Side-chain replacements in a minibinder for an SKP1-like protein

The target is an SKP1-like protein from Asteraceae.

Target sequence: MSKKMLTFMSKDKQQFTIEEEFAVQSVTIRNMVEEDCASSVIPLPNVHSETLTLVIEYLNKQASVAENDLKKFVDEKQISTLLDLAKAASYLDIKGLMDLACEKLADLIKDMTVEELREIFQIENDFTPEEEQALRAEFPWAFEV

Starting binder sequence: SKMKLKKELIELKKELKEVLQKMDELYANYPEGSPEFIRLNEEYKRQMDEILFEIFEVADAMR

Structure prediction before any mutation:
Amino acid sequence: MSKKMLTFMSKDKQQFTIEEEFAVQSVTIRNMVEEDCASSVIPLPNVHSETLTLVIEYLNKQASVAENDLKKFVDEKQISTLLDLAKAASYLDIKGLMDLACEKLADLIKDMTVEELREIFQIENDFTPEEEQALRAEFPWAFEV
Amino acid sequence: SKMKLKKELIELKKELKEVLQKMDELYANYPEGSPEFIRLNEEYKRQMDEILFEIFEVADAMR
């Protein structure tokens, strides 16, 4: 068995290598390999190097780690990191990573208030008092403690 | 309008919590390896992912 390597280039122009066997967990990369379009550096213009490092760590770890231990991959990650991972997994079509990141994100945000969600997603607080009153009247359950 | 997006975010969060509750009930009522568990777990995960990405899109639009 030969160990064929692929080279990725992140949005911020850093290069990463990974064994093709592990990279084809990404349907996007698998299609490039099948179309003979993976012989040179593969640009990933939507993925920053910090996120790509973690994606590659997941892809390598998935091959060698039990399913329960794989869930620990996301246990200590900040919400912003999980968002980046979910978006990268969606972009690269890595179902296992997307499900893993999304399950953790959903668990973290399920009990958050609307205000906490606004802060996490960096949404401007531009509610007028009238708008806030209207939201509370229409969705009283969203403002319960 | 931003008010419409705020209402959509509130509704999506409720939908997310409902799907997660269905997943909890699935774990409580079915053996993990059963055909019903496998089929429903995949369906609920698909719904969860879709709702989360809709939340991401609404949040991006509100920025």

Every structure and binding outcome here comes from computation rather than from experiment.

Problem 1. True or false: compared with the starting design, changing binder phenylalanine 53 to glycine alters predicted binding very little.

Solution. False; predicted binding deteriorates. Phe53, on the binder's second helix, rests against target Ala86, Lys87, Ser90, Met98 and Cys102. The glycine variant cannot be placed reliably on the target, so the cause must be inferred: glycine offers no side chain to cover this patch and also tends to loosen helices. The starting design remains the current lead.

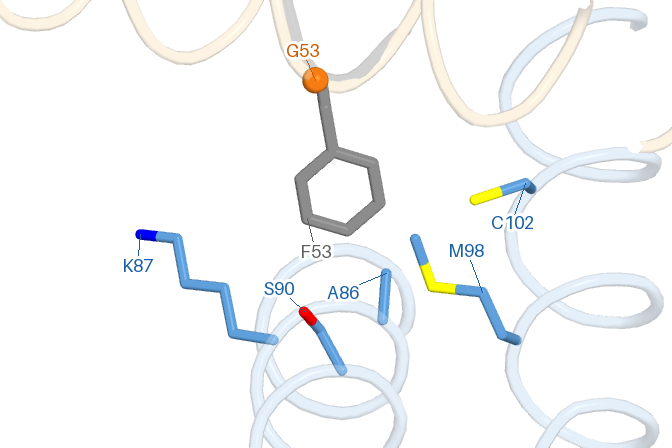
Binder phenylalanine 53 to glycine, with the old side chain in gray, the new residue in orange and target Ala86, Lys87, Ser90, Met98 and Cys102 in blue. Dashes in these pictures mark polar contacts in a single prediction; the text follows the consensus of the predictions, so the two can differ.

Problem 2. Does the variant changing binder phenylalanine 53 to methionine outperform the current lead at binding?

Solution. No, they are predicted to perform alike. Of the ring's target partners, methionine keeps only Met98. Contacts shift elsewhere too, with binder Lys2, Lys6 and Ile10 gaining target Phe127, Leu135 and Ala142, respectively. A flexible hydrophobic chain appears to be an adequate substitute for the ring, but it brings no advantage and Phe53 stays.

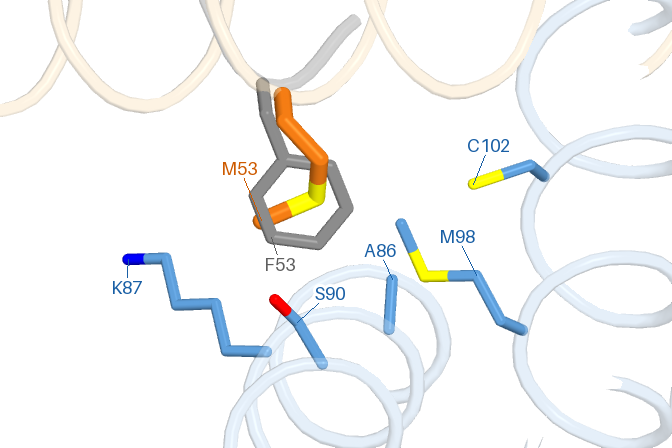
Binder phenylalanine 53 to methionine, beside target Ala86, Lys87, Ser90, Met98 and Cys102.

Problem 3. What is the binding outcome of changing binder isoleucine 10 to valine?

Solution. A predicted reduction. Ile10, on the binder's first helix, lies against the aromatic rings of target Phe139 and Trp141. Valine is one carbon smaller and may fill that space less well, although the variant yields no dependable model of the complex to confirm this. Isoleucine is retained.

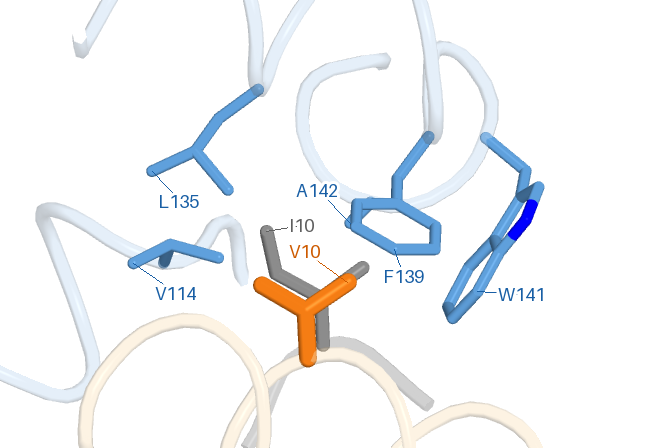
Binder isoleucine 10 to valine, with target Val114, Leu135, Phe139, Trp141 and Ala142.

Problem 4. Does changing binder isoleucine 10 to tryptophan reduce how well the binder holds onto the target?

Solution. Yes, the modelled hold is reduced, and the replacement is dropped. Tryptophan might seem a natural partner for target Phe139 and Trp141, but its position against them is uncertain. Since a smaller and a much larger side chain both lose ground, the site probably selects for size and shape as well as hydrophobicity.

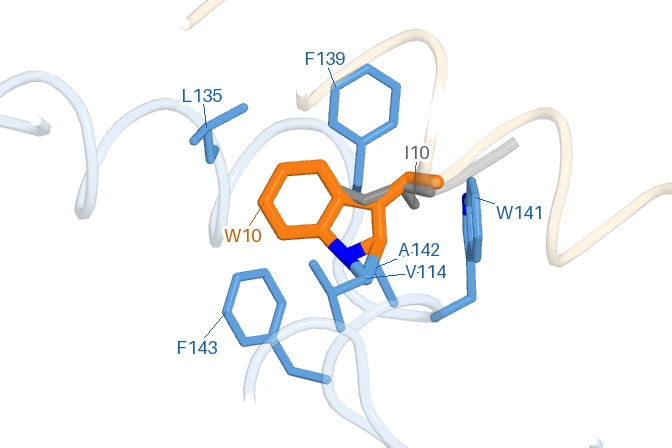
Binder isoleucine 10 to tryptophan, among target Val114, Leu135, Phe139, Trp141, Ala142 and Phe143.

Problem 5. Is changing binder phenylalanine 56 to histidine harmful or helpful to the complex?

Solution. Harmful, by a large predicted margin. From the second helix, binder Phe56 touches target Leu83 and Phe121, linking residues far apart in the target's sequence. No trustworthy arrangement emerges with histidine. Its smaller, more polar ring plausibly pays a price for leaving water to sit among nonpolar neighbours, so the lead keeps phenylalanine.

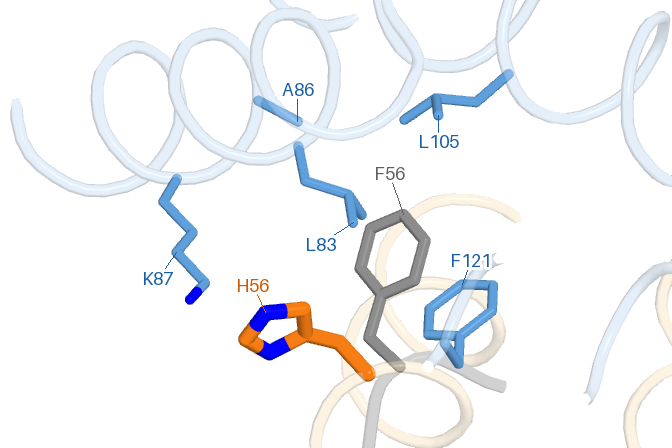
Binder phenylalanine 56 to histidine, near target Leu83, Ala86, Lys87, Leu105 and Phe121.

Problem 6. True or false: compared with the current lead, changing binder methionine 3 to leucine alters predicted binding very little.

Solution. True. Near the start of the first helix, binder Met3 leans on target Glu131 and Leu135. Leucine keeps the latter and trades the former for target Phe127. The two similarly sized hydrophobic residues seem to do equivalent work, and methionine stays.

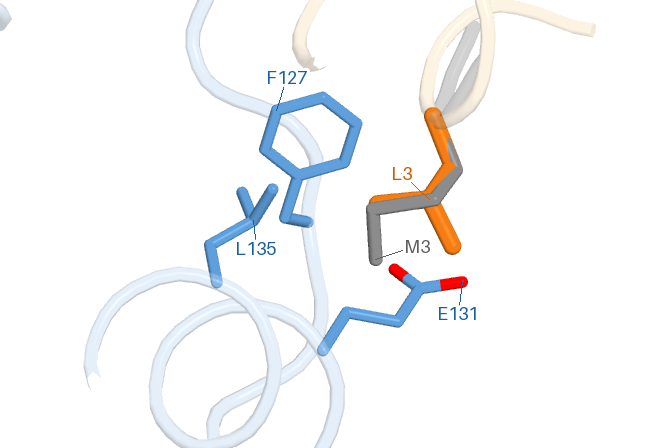
Binder methionine 3 to leucine, with target Phe127, Glu131 and Leu135.

Problem 7. Does the variant changing binder leucine 9 to arginine outperform the current lead at binding?

Solution. No, it is predicted to underperform severely and is set aside. Leu9, on the binder's first helix, only grazes target Ile123, and the arginine variant has no well-defined placement. Losing so faint a contact does not explain so large a drop. One possibility is that arginine brings a charge into surroundings too nonpolar to accommodate it.

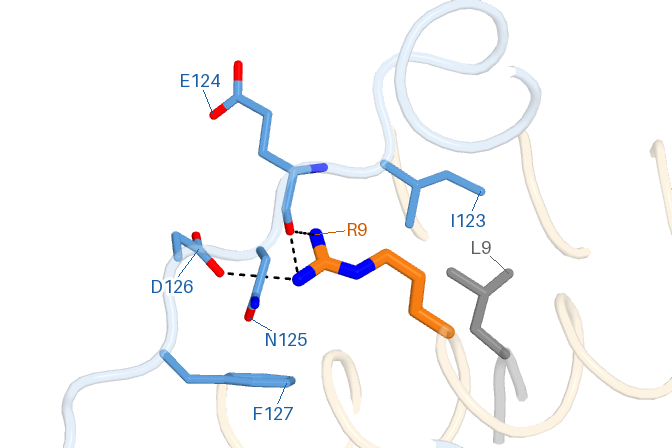
Binder leucine 9 to arginine, alongside target Ile123, Glu124, Asn125, Asp126 and Phe127.

Problem 8. What is the binding outcome of changing binder leucine 16 to tyrosine?

Solution. A large predicted reduction, so leucine remains. Binder Leu16, on the first helix, sits against target Ala106. A small alanine lets a neighbouring helix approach closely, which may leave too little room for tyrosine's long ring and hydroxyl. The variant's structure is too uncertain to show whether such crowding occurs.

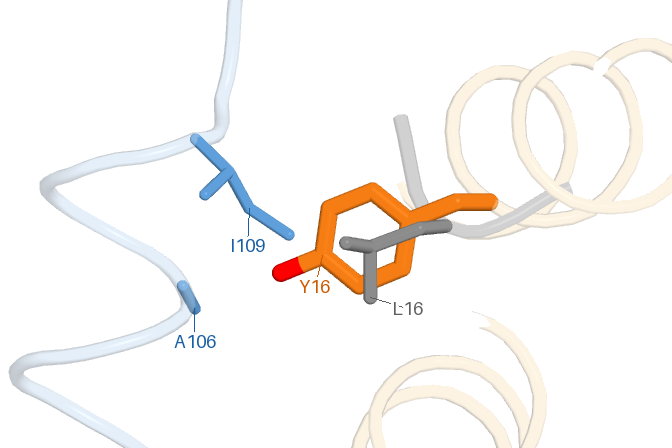
Binder leucine 16 to tyrosine, with target Ala106 and Ile109.

Problem 9. Does changing binder leucine 52 to glycine loosen the binder's hold on the target?

Solution. Yes, the computed hold is greatly reduced. Leu52, on the binder's second helix, covers target Cys102, while the glycine variant settles into no convincing complex. Removing the side chain probably leaves a gap in the hydrophobic packing and makes the helix more flexible, two effects this variant cannot separate. The lead is unchanged.

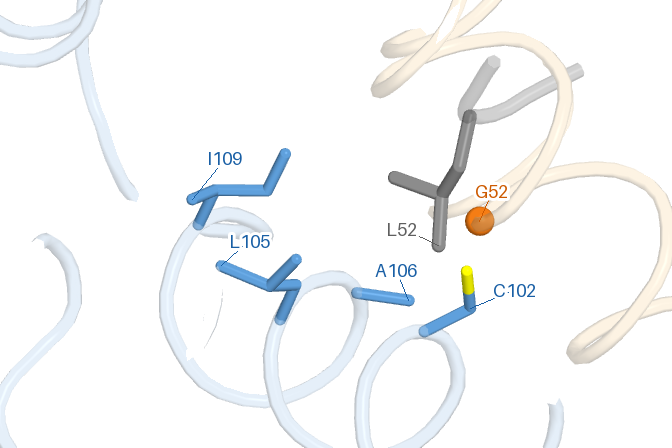
Binder leucine 52 to glycine, beside target Cys102, Leu105, Ala106 and Ile109.

Problem 10. Is changing binder alanine 59 to tryptophan harmful or helpful to the complex?

Solution. Harmful, according to the prediction. Binder Ala59, late in the second helix, already meets target Phe121, as do binder Ile55 and Phe56. The contacts of tryptophan cannot be assigned with confidence, but a methyl group may be about all that fits around this shared ring. Alanine is kept.

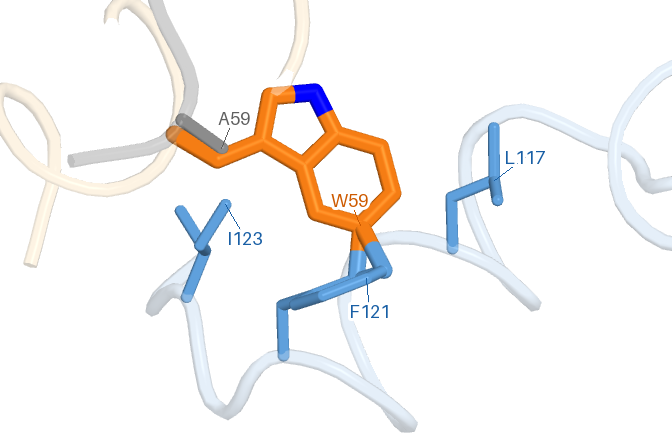
Binder alanine 59 to tryptophan, near target Leu117, Phe121 and Ile123.

Problem 11. True or false: compared with the current lead, changing binder aspartate 49 to asparagine alters predicted binding very little.

Solution. False; predicted binding improves. On the second helix, binder Asp49 touches target Cys102 but places its negative charge close to that of target Asp99. Asparagine has nearly the same shape, keeps the cysteine contact and forms a hydrogen bond to Asp99. Binder Lys6 also picks up target Leu135. The gain most likely comes from turning a repulsion into a favourable polar contact. This variant becomes the current lead.

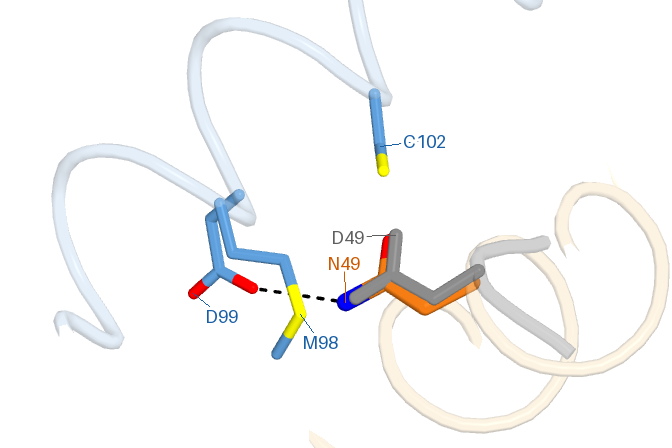
Binder aspartate 49 to asparagine, with target Met98, Asp99 and Cys102.

Problem 12. Does the variant changing binder lysine 7 to arginine outperform the current lead at binding?

Solution. No, their computed performance is alike. From the first helix, either residue forms a salt bridge with target Glu138 and lies along target Phe139. Both offer a positive charge on a long chain, which seems to make them interchangeable here. Lysine stays.

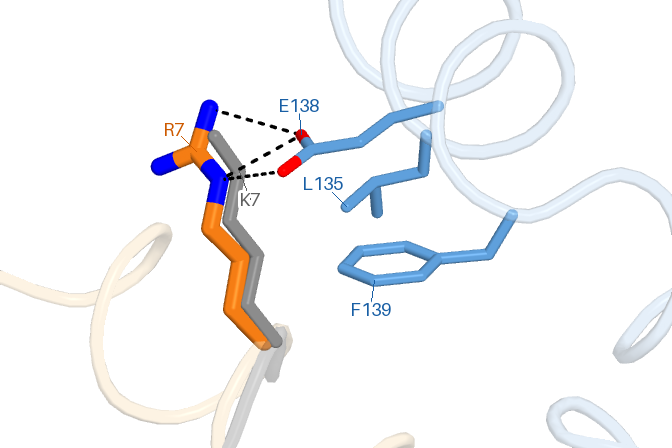
Binder lysine 7 to arginine, beside target Leu135, Glu138 and Phe139.

Problem 13. What is the binding outcome of changing binder methionine 48 to arginine?

Solution. A large predicted improvement. Binder Met48, on the second helix, contacts target Cys102, Glu103 and Ala106. Arginine keeps the last two and adds a hydrogen bond to the backbone of target Asp99. Elsewhere, binder Lys6 gains target Val114 and binder Phe56 gains target Leu105, while binder Lys45 loses its salt bridge to target Glu103. Arginine probably suits this acidic stretch because its stem packs much like methionine while its tip supplies positive charge and hydrogen bond donors. Arg48 joins Asn49 in the current lead.

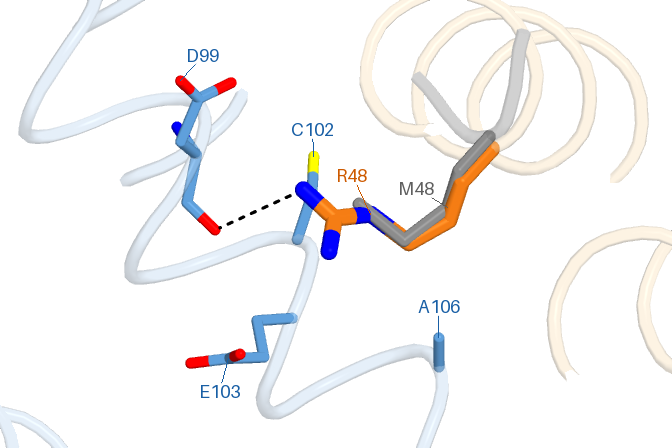
Binder methionine 48 to arginine, with target Asp99, Cys102, Glu103 and Ala106.

Problem 14. Does changing binder leucine 20 to phenylalanine reduce how well the binder holds onto the target?

Solution. Yes, the predicted hold is sharply reduced, and the variant is discarded. At this first-helix position, both residues meet target Ala106 and Lys110, so the contacts do not explain the loss. A rigid, wider ring may simply fit the same space less comfortably.

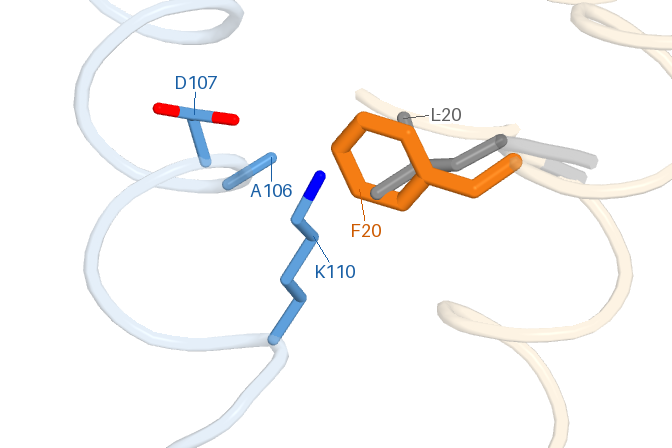
Binder leucine 20 to phenylalanine, near target Ala106, Asp107 and Lys110.

Problem 15. Is changing binder leucine 9 to tryptophan harmful or helpful to the complex?

Solution. Neither; it is predicted to be roughly neutral. Binder Leu9 has no consistent target partner in the current lead, whereas tryptophan reaches target Leu117, Arg118, Phe121 and Ile123. Binder Lys7 meanwhile loses target Leu135. Extra contacts thus need not improve a design, and leucine stays. The tolerance for bulk suggests that arginine's difficulty here lies more in charge than in size.

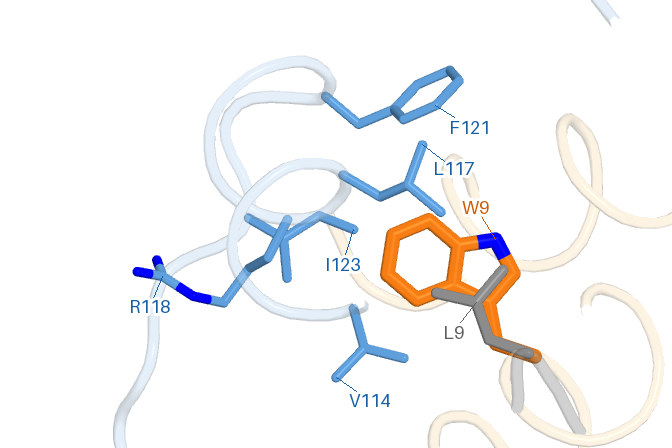
Binder leucine 9 to tryptophan, among target Val114, Leu117, Arg118, Phe121 and Ile123.

Problem 16. True or false: compared with the current lead, changing binder isoleucine 10 to leucine alters predicted binding very little.

Solution. True. In the current lead, binder Ile10 nestles among target Val114, Phe139, Trp141, Ala142 and Phe143, of which leucine keeps Phe139 and Ala142. Binder Lys2 and Lys6 lose some packing, and Lys6 gains a salt bridge to target Asp126, which may compensate. Unlike valine and tryptophan, leucine matches isoleucine in size, supporting the idea that volume matters here. The lead keeps isoleucine.

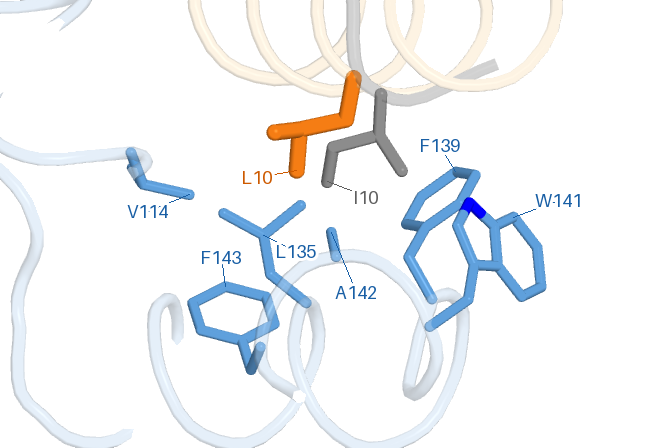
Binder isoleucine 10 to leucine, with target Val114, Leu135, Phe139, Trp141, Ala142 and Phe143.

Problem 17. Does the variant changing binder lysine 2 to glutamine outperform the current lead at binding?

Solution. No, they are expected to perform alike, and lysine remains. At the tip of the first helix, binder Lys2 pairs its charge with target Asp126 and touches target Phe127. Glutamine merely brushes Asp126, but binder Lys6 takes up that salt bridge while leaving target Val114. The neighbouring lysine may therefore cover for the missing charge.

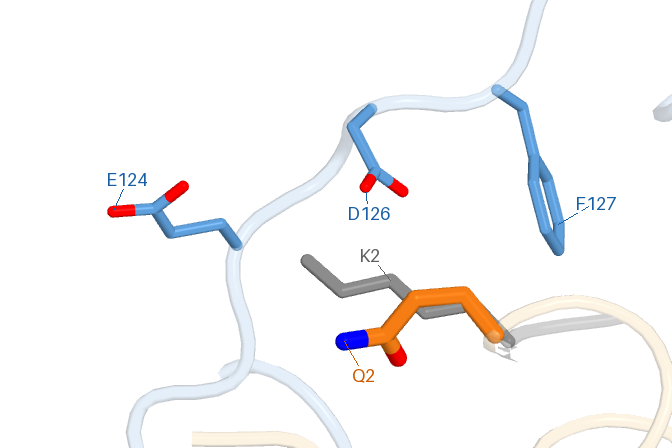
Binder lysine 2 to glutamine, beside target Glu124, Asp126 and Phe127.

Problem 18. What is the binding outcome of changing binder arginine 63 to leucine?

Solution. A predicted reduction. Arg63, the binder's last residue, lies just beyond the second helix and makes a hydrogen bond to the backbone of target Phe121. Leucine finds no lasting contact, and farther away binder Lys2 and Ile10 lose target Phe127 and Val114, respectively. Arginine appears to tether this end of the binder in a way a nonpolar side chain cannot, and it is retained.

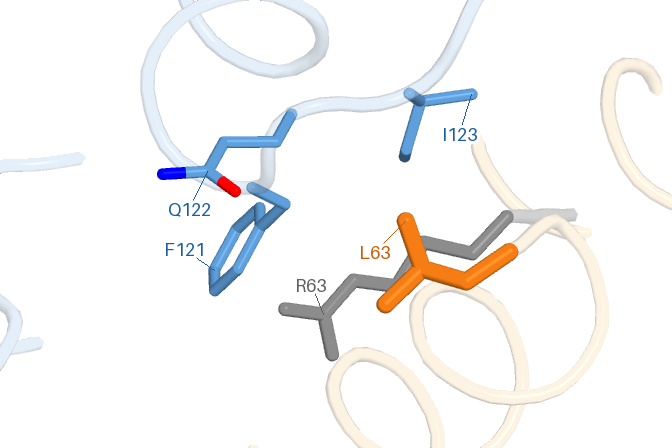
Binder arginine 63 to leucine, near target Phe121, Gln122 and Ile123.

Problem 19. Does changing binder lysine 6 to methionine loosen the binder's hold on the target?

Solution. No, the modelled hold becomes firmer. In the current lead, binder Lys6 on the first helix lies among target Val114, Phe127 and Leu135, all nonpolar. Methionine keeps these and adds target Arg118. Nearby, binder Lys2 gains a hydrogen bond to the backbone of target Glu124 and packing against target Asp126, and binder Leu9 reaches target Leu117, though binder Lys7 loses target Leu135. An uncharged chain of similar length probably occupies this patch without the cost of drawing a charge away from water. The replacement is carried forward.

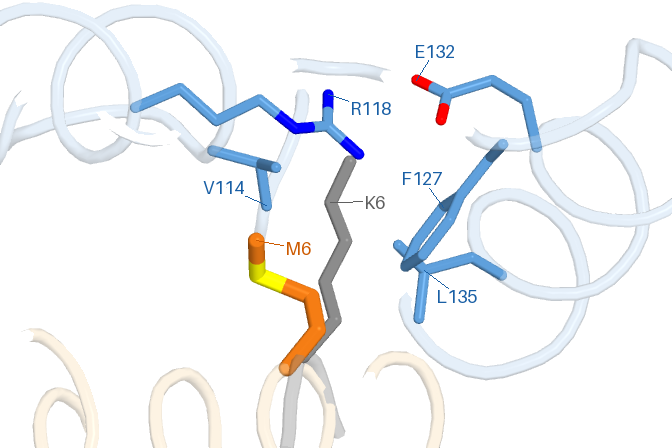
Binder lysine 6 to methionine, with target Val114, Arg118, Phe127, Glu132 and Leu135.

The best design overall combines three binder replacements: lysine 6 to methionine, methionine 48 to arginine and aspartate 49 to asparagine. Its predicted binding is far better than that of the starting design, and its interface is modelled with confidence.

Final binder sequence: SKMKLMKELIELKKELKEVLQKMDELYANYPEGSPEFIRLNEEYKRQRNEILFEIFEVADAMR

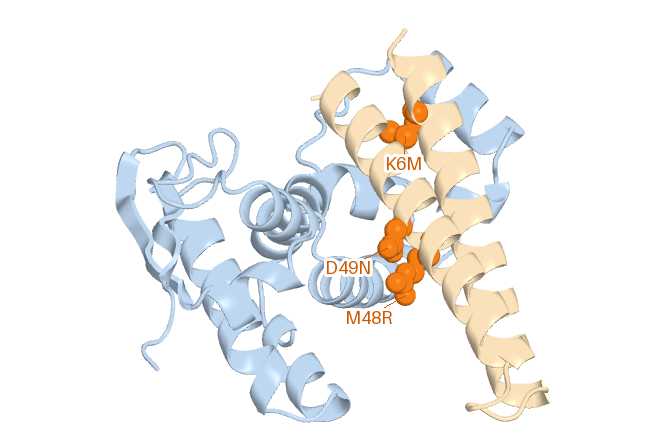
The whole final complex, with the target in pale blue, the binder in pale orange and the side chains that differ from the start as orange spheres.

Against this target, the predictions favor medium-sized hydrophobic side chains along the binder's first helix. Position 6 prefers methionine to lysine beside target Val114, Phe127 and Leu135, and position 3 accepts methionine or leucine. Position 10 suits isoleucine or leucine against target Phe139, while positions 16 and 20 suit leucine near target Ala106. Position 9 tolerates leucine or tryptophan. On the second helix, the favored residues are Leu52 over target Cys102, phenylalanine or methionine at position 53 by target Met98, and Phe56 and a small Ala59 around target Phe121.

Among polar contacts, the predictions favor answering the acidic surface at target Asp99 and Glu103 with arginine at binder position 48 and a neutral amide at position 49, and keeping binder Arg63 for its hydrogen bond to the target backbone. Either lysine or arginine at binder position 7 pairs with target Glu138, and position 2 can give up its charge, at least while binder Lys6 is present.

The choices predicted to weaken binding are glycine at binder positions 52 and 53, valine at 10, arginine at 9, histidine at 56, leucine at 63 and a negative charge at 49. The aromatic replacements tried at 10, 16, 20 and 59 are also disfavored, suggesting that this target rewards a side chain matched to its site in size and charge more than added bulk.